# Mutating a nanobody against a DUF302 domain-containing protein

The target is a DUF302 domain-containing protein from Actinomycetes, possibly a single domain of it: MNLRTRHLQVFGVIDHAAAARTAGLTMLFETVIVFGNPAVGTALMLADPRIGYDLPMRMLVRALPTGGSEIVYRDPMTLASEYDLADVVPVLEKLSSLLLDIADGIR

The starting nanobody, numbered sequentially along its chain: QVQLQESGGGLVQPGGSLRLSCAASGFNLSDYNMRWYRQAPGEEREFVAFIDPSGSLINYADSVKGRFTISRDNGKNTLYLQMNSLKPEDTAVYFCVAQTEFGGHSWGQGTQVTVSS

Predicted structure:
């Protein structure tokens, strides 16, 4: 997954399997990537500052017991029902399209 | 198995109309955000229209506003796209997408729309 070629900044990576190992436990690969575009995030927070609780965007990549992997993320358009974002719905849709493209590219 | 199948595409003259359908099987459409995308040869996929599960939130790409209407009939487990005042630049393969709030998604097979005189 190449977030930087899509003008996205990676803010953090949470490797749950590695964290489990430090606790003496074992689990399948499960990693959260925290990312965003500061200009886009700012536009959303100017519309409703409380959305900062749900930003930046996150994707979960995890191994399946059957082999292969799965990507989990929340559709940004869902946030339009939780925050006052009417004026920035097109921004949310651009984010949704970007996440779909990234998810397809990993597969 | 979750599946989406589009139909209703075809060849139409500029100014004409088409209605696309997207029938879902293996799952209940009523729980999903639904979208139409399109892709012309050599182009990236382009967002066309969005409708949420209740039908209360709808969004269109600027290029199709006023000409296209997205709708859903949850009782028939089907998504629709009514396309009016078609232009040659609307020529593309059209895809429907079902997406959960947790990013799971399923794509349809695509249906070709060709607008040409």
């Amino acid at each position: 997954m190449n977030l930087r070629t899509r003008h996205l900044q990676v803010f953090g990576v949470i490797d749950h399997a590695a964290a489990a190992r430090t606790a003496g436990l074992t689990m399948l690969f499960e990693t959260v990537i925290v990312f965003g575009n500061p200009a886009v995030g700012t536009a959303l927070m100017l519309a409703d500052p409380r959305i900062g609780y749900d930003l930046p965007m996150r994707m979960l990549v995890r191994a399946l017991p059957t082999g292969g992997s799965e990507i989990v993320y929340r559709d940004p358009m869902t946030l339009a029902s939780e925050y006052d974002l009417a004026d920035v719905v097109p921004v949310l849709e651009k984010l949704s399209s970007l996440l779909l493209d990234i998810a397809d590219g990993i597969r | 198995q979750v599946q989406l199948q589009e139909s209703g595409g075809g060849l139409v003259q500029p100014g004409g109309s088409l209605r696309l359908s997207c029938a879902a099987s293996g799952f209940n459409l009523s729980d999903y955000n639904m979208r139409w995308y399109r892709q012309a040869p050599g182009e990236e996929r382009e967002f066309v229209a969005f409708i949420d599960p209740s039908g209360s939130l709808i969004n269109y790409a600027d290029s199709v506003k006023g000409r296209f209407t997205i709708s859903r009939d949850n009782g028939k487990n089907t998504l629709y796209l009514q396309m009016n005042s078609l232009k040659p630049e609307d020529t593309a393969v059209y895809f429907c997408v079902a997406q959960t709030e947790f990013g799971g998604h399923s794509w349809g097979q695509g249906t070709q729309v060709t607008v040409s005189s």

Every structure and outcome here is predicted, and none comes from measurement.

Round 1. In p.Phe50Trp + p.Gly103Tyr, the old CDR2 phenylalanine rests on target Met77, and the CDR3 glycine hydrogen-bonds backbone to backbone with target Tyr73. The predicted verdict is destabilizing for binding, so the starting design remains the current lead. Binder Trp50 gains a hydrogen bond to target Asp75, but the backbone pairing disappears, as does binder Arg35's salt bridge to target Glu93. The larger rings may disturb the fit.

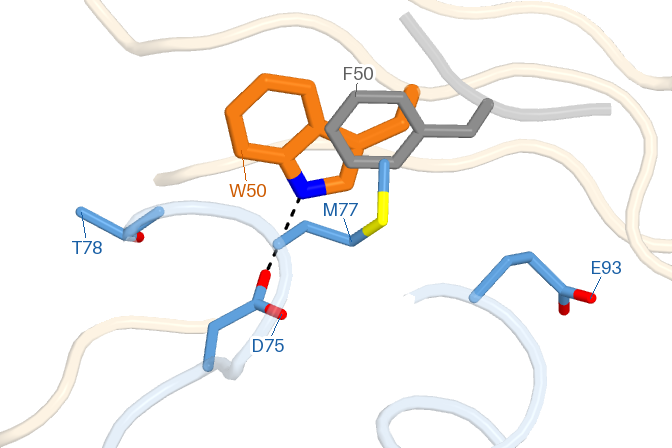
p.Phe50Trp, old side chain gray and new orange, with target Asp75, Met77 and Glu93 in blue. These views use one predicted model apiece and draw its polar contacts as dashes; the text counts only contacts that most of the models share.

Round 2. p.Asn59Lys + p.Phe102Leu replaces an asparagine lying against target Val89 and a phenylalanine grazing the target's Val72–Arg74 strand. This binder is expected to bind less avidly than the current lead. The lysine also reaches target Pro90, and the leucine pairs backbones with target Tyr73, gains that leave the decline unexplained.

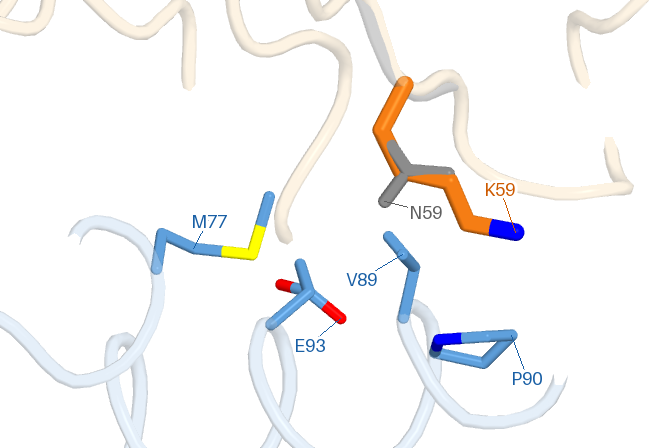
p.Asn59Lys with target Val89 and Pro90.

Round 3. p.Arg35Phe + p.Leu57Gln removes a CDR1 arginine that bridges target Asp75 and Glu93 and hydrogen-bonds to target Ser96, plus a leucine touching target Met77. Here predicted binding drops sharply. No reliable pose emerges. Losing a positive charge between two acids is a plausible cause.

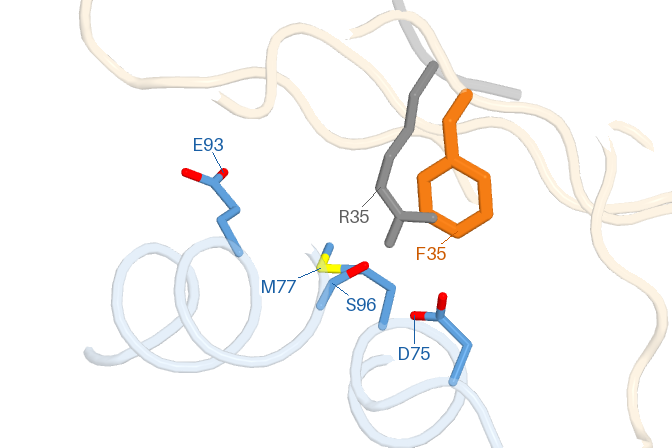
p.Arg35Phe with target Asp75, Glu93 and Ser96.

Round 4. p.Arg35Gly + p.Phe50His changes the same bridging arginine and the ring on target Met77. The pair is expected to weaken binding greatly. The histidine keeps that contact and bonds to target Asp75, but the glycine holds nothing steadily. A hydrogen bond probably cannot replace the lost salt bridges.

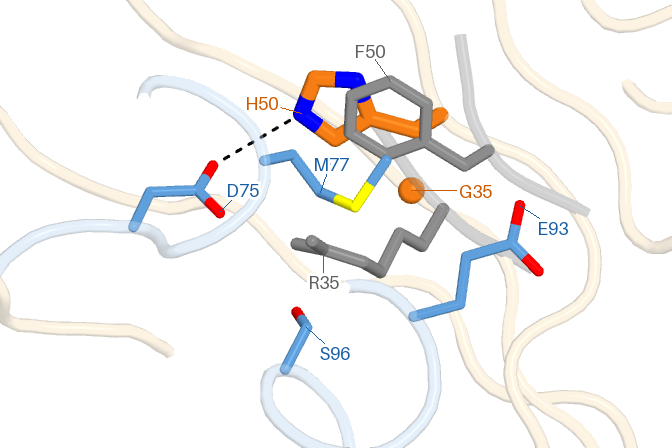
p.Arg35Gly + p.Phe50His with target Asp75, Met77 and Glu93.

Round 5. p.Gln99His + p.Gly104Pro alters CDR3, where the glutamine bonds to target Tyr73 and leans on target Asp75, while the glycine has no lasting partner. Adding these mutations should tighten predicted binding, and this becomes the current lead. The histidine bonds to target Tyr73's backbone, and binder His99, Phe102 and His105 all settle against that tyrosine. Proline makes little contact but may stiffen the loop; the two effects are not separated.

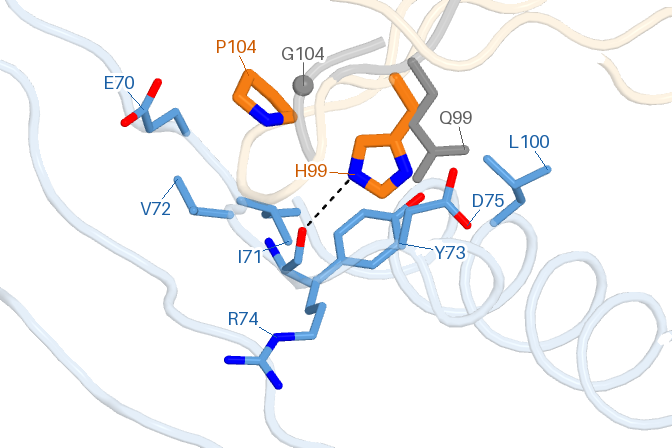
p.Gln99His + p.Gly104Pro with target Glu70 through Asp75.

Round 6. p.Asn33Pro + p.His105Asp replaces an asparagine bonded to target Asp75 and Thr78 and a histidine bonded to target Tyr73 and Asp104. As modelled, this variant may well bind far less tightly than the current lead. Of those hydrogen bonds, only the one to the tyrosine survives. Proline cannot donate one, and the new aspartate probably repels target Asp104.

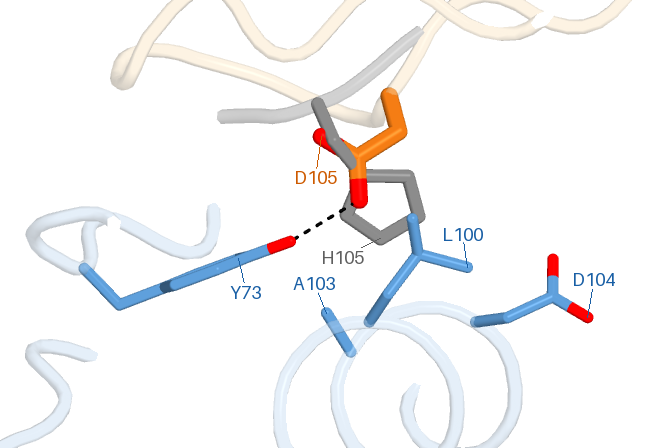
p.His105Asp with target Tyr73, Leu100 and Asp104.

Round 7. p.Gly103Leu + p.Pro104Glu changes the glycine paired with target Tyr73 and the proline skimming target Glu70–Val72. The computed verdict is destabilizing for binding. Backbone pairing at binder position 103 is lost, although binder Glu101 gains a salt bridge to target Arg74. As in round 1, a bulky side chain may prevent the conformation that glycine allows.

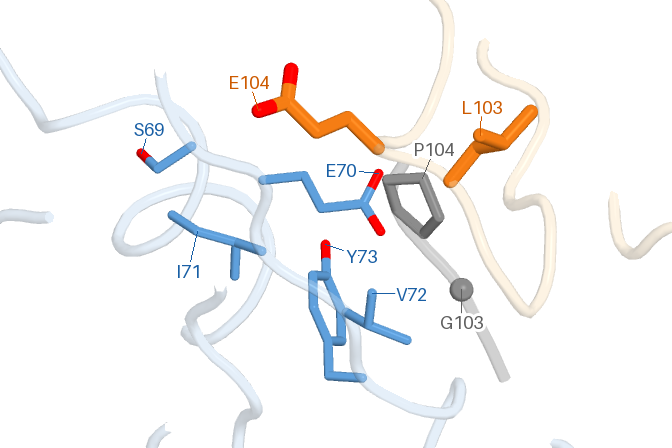
p.Gly103Leu + p.Pro104Glu with target Glu70 through Tyr73.

Round 8. p.His99Gln + p.Glu101Ala replaces the histidine on target Tyr73 and Asp75, and a glutamate that pairs backbones with target Asp75, touches target Thr78 and sits near target Glu82. This binder is predicted to bind about as avidly as the current lead, which stays. Both new residues keep the bonds and packing, suggesting that the glutamate's charge is dispensable.

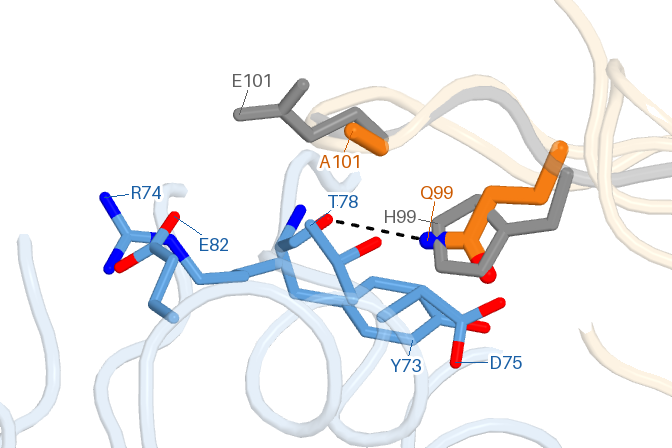
p.His99Gln + p.Glu101Ala with target Tyr73, Asp75, Thr78 and Glu82.

Round 9. p.Phe102Leu + p.Pro104Gly swaps the ring lying along target Val72–Arg74 and the lightly touching proline. Here computed binding holds roughly steady, and neither mutation is kept. Both new residues only brush the strand, and binder positions 99, 101 and 103 lose hydrogen bonds to the target backbone. The contacts do not explain why this costs so little.

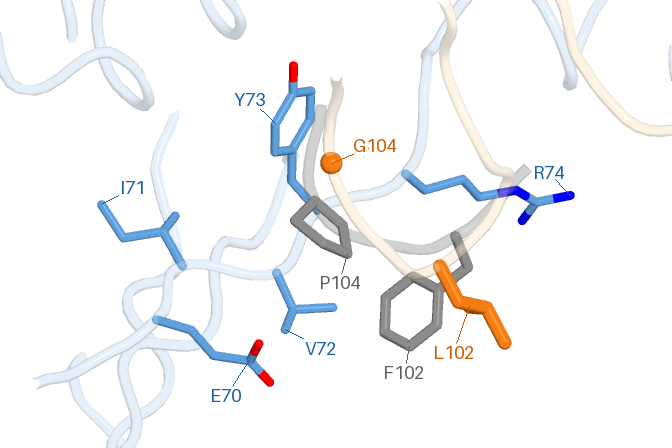
p.Phe102Leu + p.Pro104Gly with target Glu70 through Arg74.

Round 10. p.Asn33Leu + p.Phe50Asn + p.Glu101Asp changes two partners of target Asp75 and Thr78, along with the ring on target Met77. The combination is expected to weaken binding severely. The binder cannot be placed with confidence, so lost hydrogen bonding and hydrophobic cover are only possible causes.

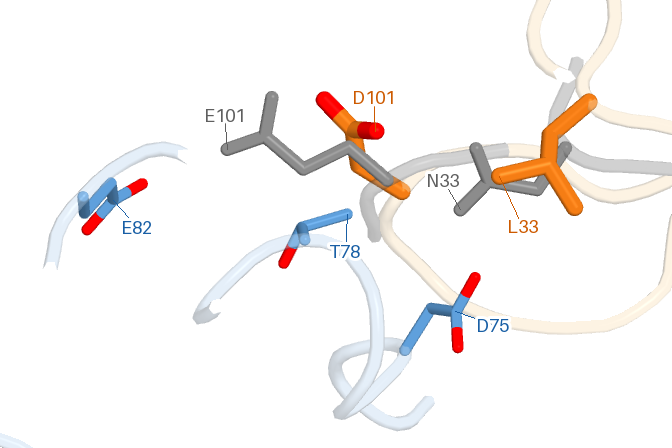
p.Asn33Leu + p.Glu101Asp with target Asp75, Thr78 and Glu82.

Round 11. p.Val97Leu + p.Phe102Met replaces a valine just reaching target Leu100 and the ring along target Val72–Arg74. Adding them should make little difference to predicted binding, and the current lead stands. The leucine sits more fully on target Leu100, while the methionine retains only target Arg74, so gain and loss may cancel.

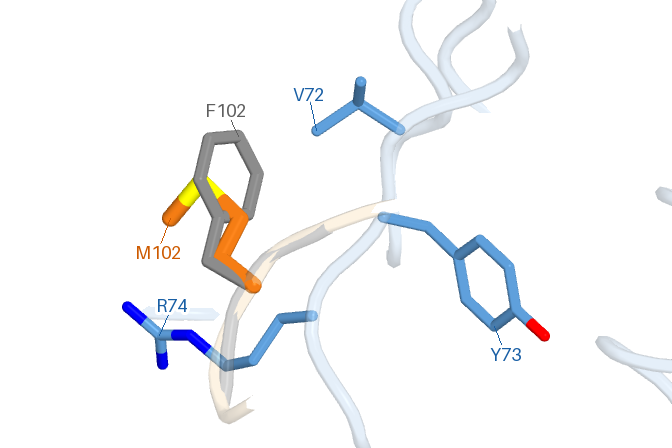
p.Phe102Met with target Val72, Tyr73 and Arg74.

Round 12. p.His99Arg + p.Thr100Asp + p.Pro104Arg changes the histidine on target Tyr73 and Asp75, a threonine grazing that aspartate, and the proline near target Glu70. In the prediction, this variant may well bind less tightly than the current lead. Binder Arg99 forms a salt bridge with target Asp75, but binder Glu101 lets go of target Asp75 and Thr78. The loop's rearrangement may outweigh the new charge pair.

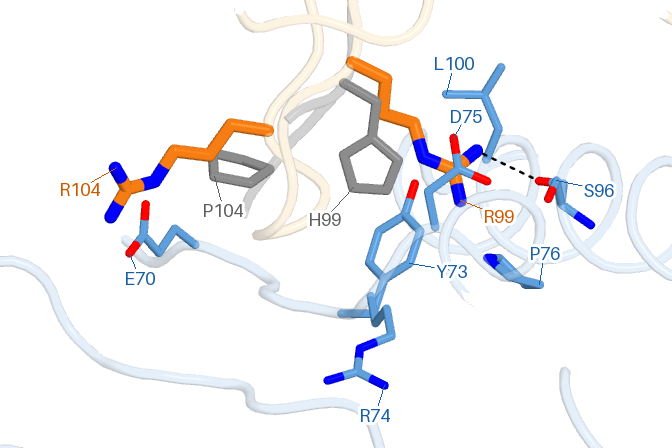
p.His99Arg + p.Pro104Arg with target Glu70, Asp75 and Ser96.

Round 13. p.His99Arg + p.Glu101Arg replaces the same histidine and the glutamate on target Asp75 and Thr78. The modelled verdict is destabilizing for binding. Both arginines preserve the earlier bonds and packing, but binder His105 no longer lies against target Tyr73. Long side chains may crowd the loop even when their charge suits the surface.

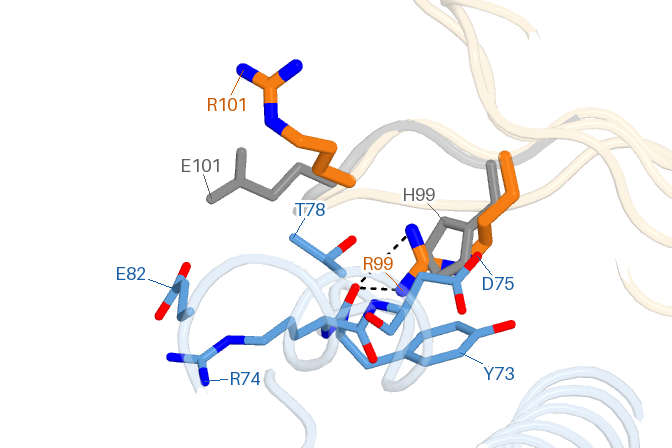
p.His99Arg + p.Glu101Arg with target Tyr73, Asp75 and Thr78.

Round 14. p.Arg35Ser + p.Pro104Tyr exchanges the arginine holding target Asp75 and Ser96 and the proline skimming target Glu70–Val72. This binder is expected to bind far less avidly than the current lead. The tyrosine bonds to target Glu70, but the serine finds no stable partner and the pose shifts. Together with rounds 3 and 4, this suggests that binder Arg35 anchors the interface.

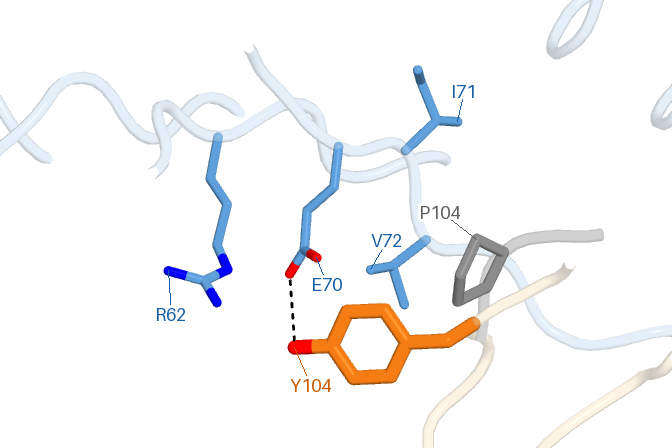
p.Pro104Tyr with target Glu70 and Val72.

Round 15. p.Asp52Asn + p.Phe102Leu changes a CDR2 aspartate with no persistent contact and the ring along target Val72–Arg74. Here predicted binding rises, and both mutations enter the current lead. The leucine covers the same strand, the asparagine stays unengaged, and binder Val97 settles onto target Leu100. Since the leucine brings no gain in its earlier pairings, shedding a negative charge against an acidic target may be what helps.

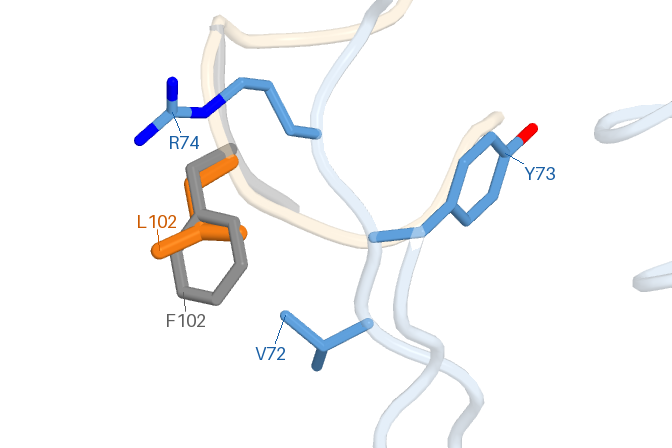
p.Phe102Leu with target Val72, Tyr73 and Arg74.

Round 16. p.Leu29Phe + p.Thr100Pro + p.Glu101Ala replaces a CDR1 leucine lacking steady contact, the threonine grazing target Asp75, and the glutamate near target Glu82. The trio is expected to improve binding and is carried forward. The alanine keeps the backbone bond to target Asp75, to which binder His99 now also bonds; the other two add no contact. Loop stiffening and reduced repulsion may both contribute.

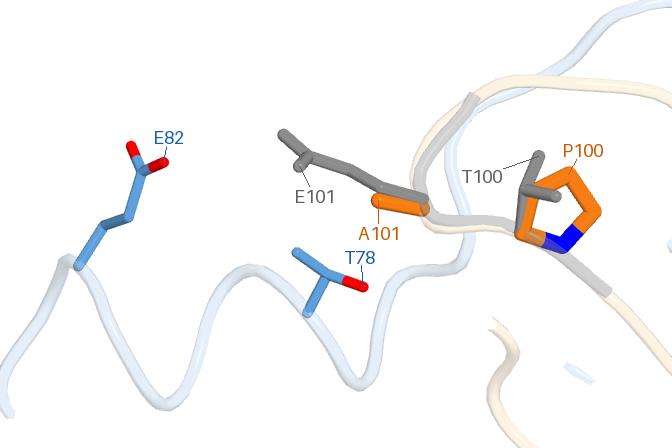
p.Thr100Pro + p.Glu101Ala with target Thr78 and Glu82.

Round 17. p.Phe50Tyr + p.His99Asp alters the ring on target Met77 and the histidine bonded to target Tyr73 and Asp75. Adding these should make computed binding much weaker. The tyrosine keeps its methionine contact, but the new aspartate faces target Asp75, and binder Arg35 loses target Glu93. Charge repulsion is the likeliest explanation.

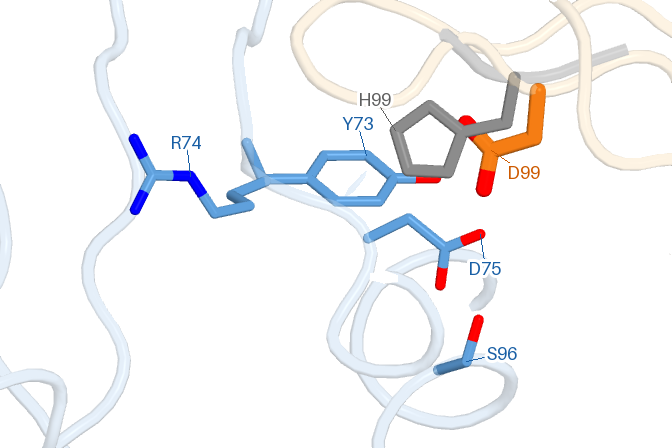
p.His99Asp with target Tyr73 and Asp75.

Round 18. p.Phe50Tyr + p.Asn59Phe changes the CDR2 residues resting on target Met77 and Val89. As modelled, this variant may well bind about as tightly as the current lead, which is retained. Binder Phe59 spreads across target Val89, Pro90 and Glu93, perhaps offset by binder Leu57 leaving target Met77. Binder Tyr50 appears tolerated, which points to the aspartate in round 17.

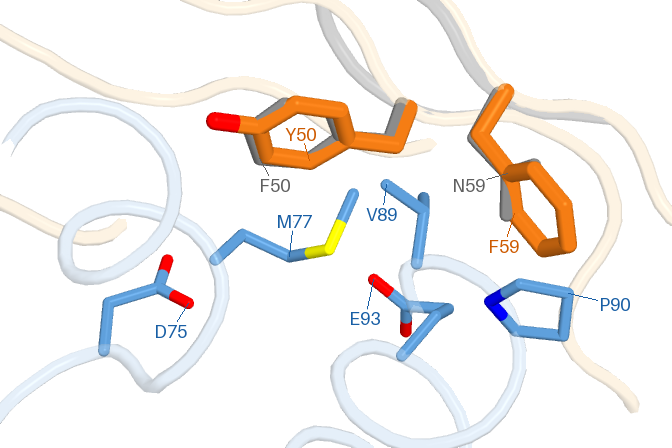
p.Phe50Tyr + p.Asn59Phe with target Met77, Val89, Pro90 and Glu93.

Round 19. p.Asn59Tyr + p.Ala101Gly replaces the asparagine on target Val89 and the alanine on target Asp75 and Thr78. The predicted verdict is neutral for binding, so neither is kept. The tyrosine adds target Pro90 and Glu93, while the glycine keeps its backbone bond but loses target Thr78, possibly an even trade.

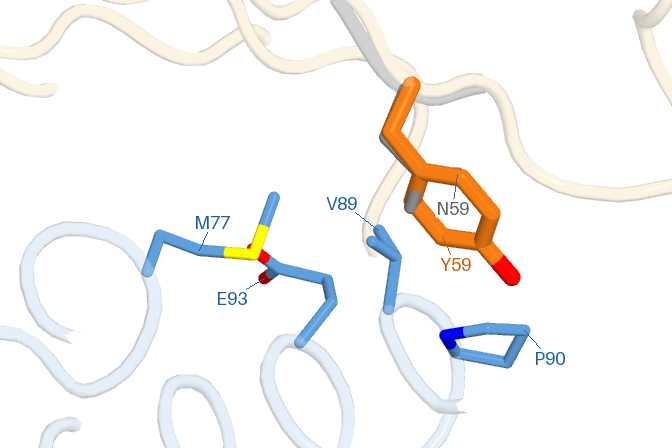
p.Asn59Tyr with target Val89, Pro90 and Glu93.

The best design comes from round 16 and is predicted to bind far better than the start, with a confidently modelled interface. It carries p.Leu29Phe + p.Asp52Asn + p.Gln99His + p.Thr100Pro + p.Glu101Ala + p.Phe102Leu + p.Gly104Pro.

Final sequence: QVQLQESGGGLVQPGGSLRLSCAASGFNFSDYNMRWYRQAPGEEREFVAFINPSGSLINYADSVKGRFTISRDNGKNTLYLQMNSLKPEDTAVYFCVAHPALGPHSWGQGTQVTVSS

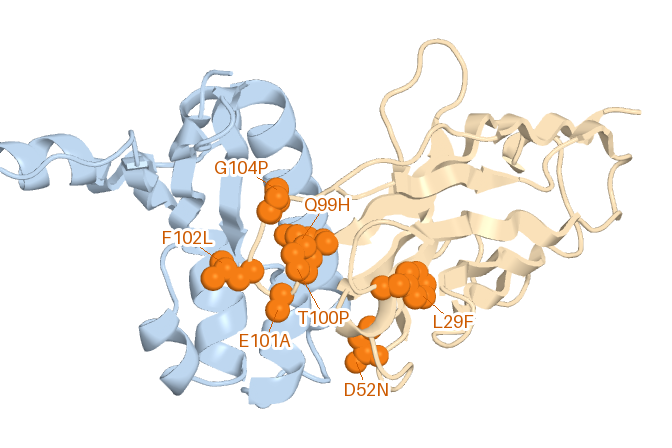
The final complex, target pale blue and binder pale orange, with side chains that differ from the start as orange spheres.

The predictions favor a binder that meets this target's acids with well-placed positive charges and hydrogen-bond donors. Binder Arg35 spans target Asp75 and Glu93, binder Asn33 holds target Asp75 and Thr78, and binder Arg45, His105 and Trp107 engage target Asp104. Hydrophobic cover comes from binder Phe50 and Leu57 on target Met77, and from binder Tyr37 and Trp107 on target Leu100.

In CDR3, they favor backbone pairing with target Tyr73 and Asp75, with histidine or glutamine at binder position 99, a small neutral residue at 101, a hydrophobic one at 102 and glycine at 103. Prolines fit at 100 and 104. Because every mutation arrives with others, these individual preferences remain inferences. The predictions argue against replacing binder Arg35 or Asn33, placing aspartate at 99 or 105, putting arginine at 99, or adding bulk at 103.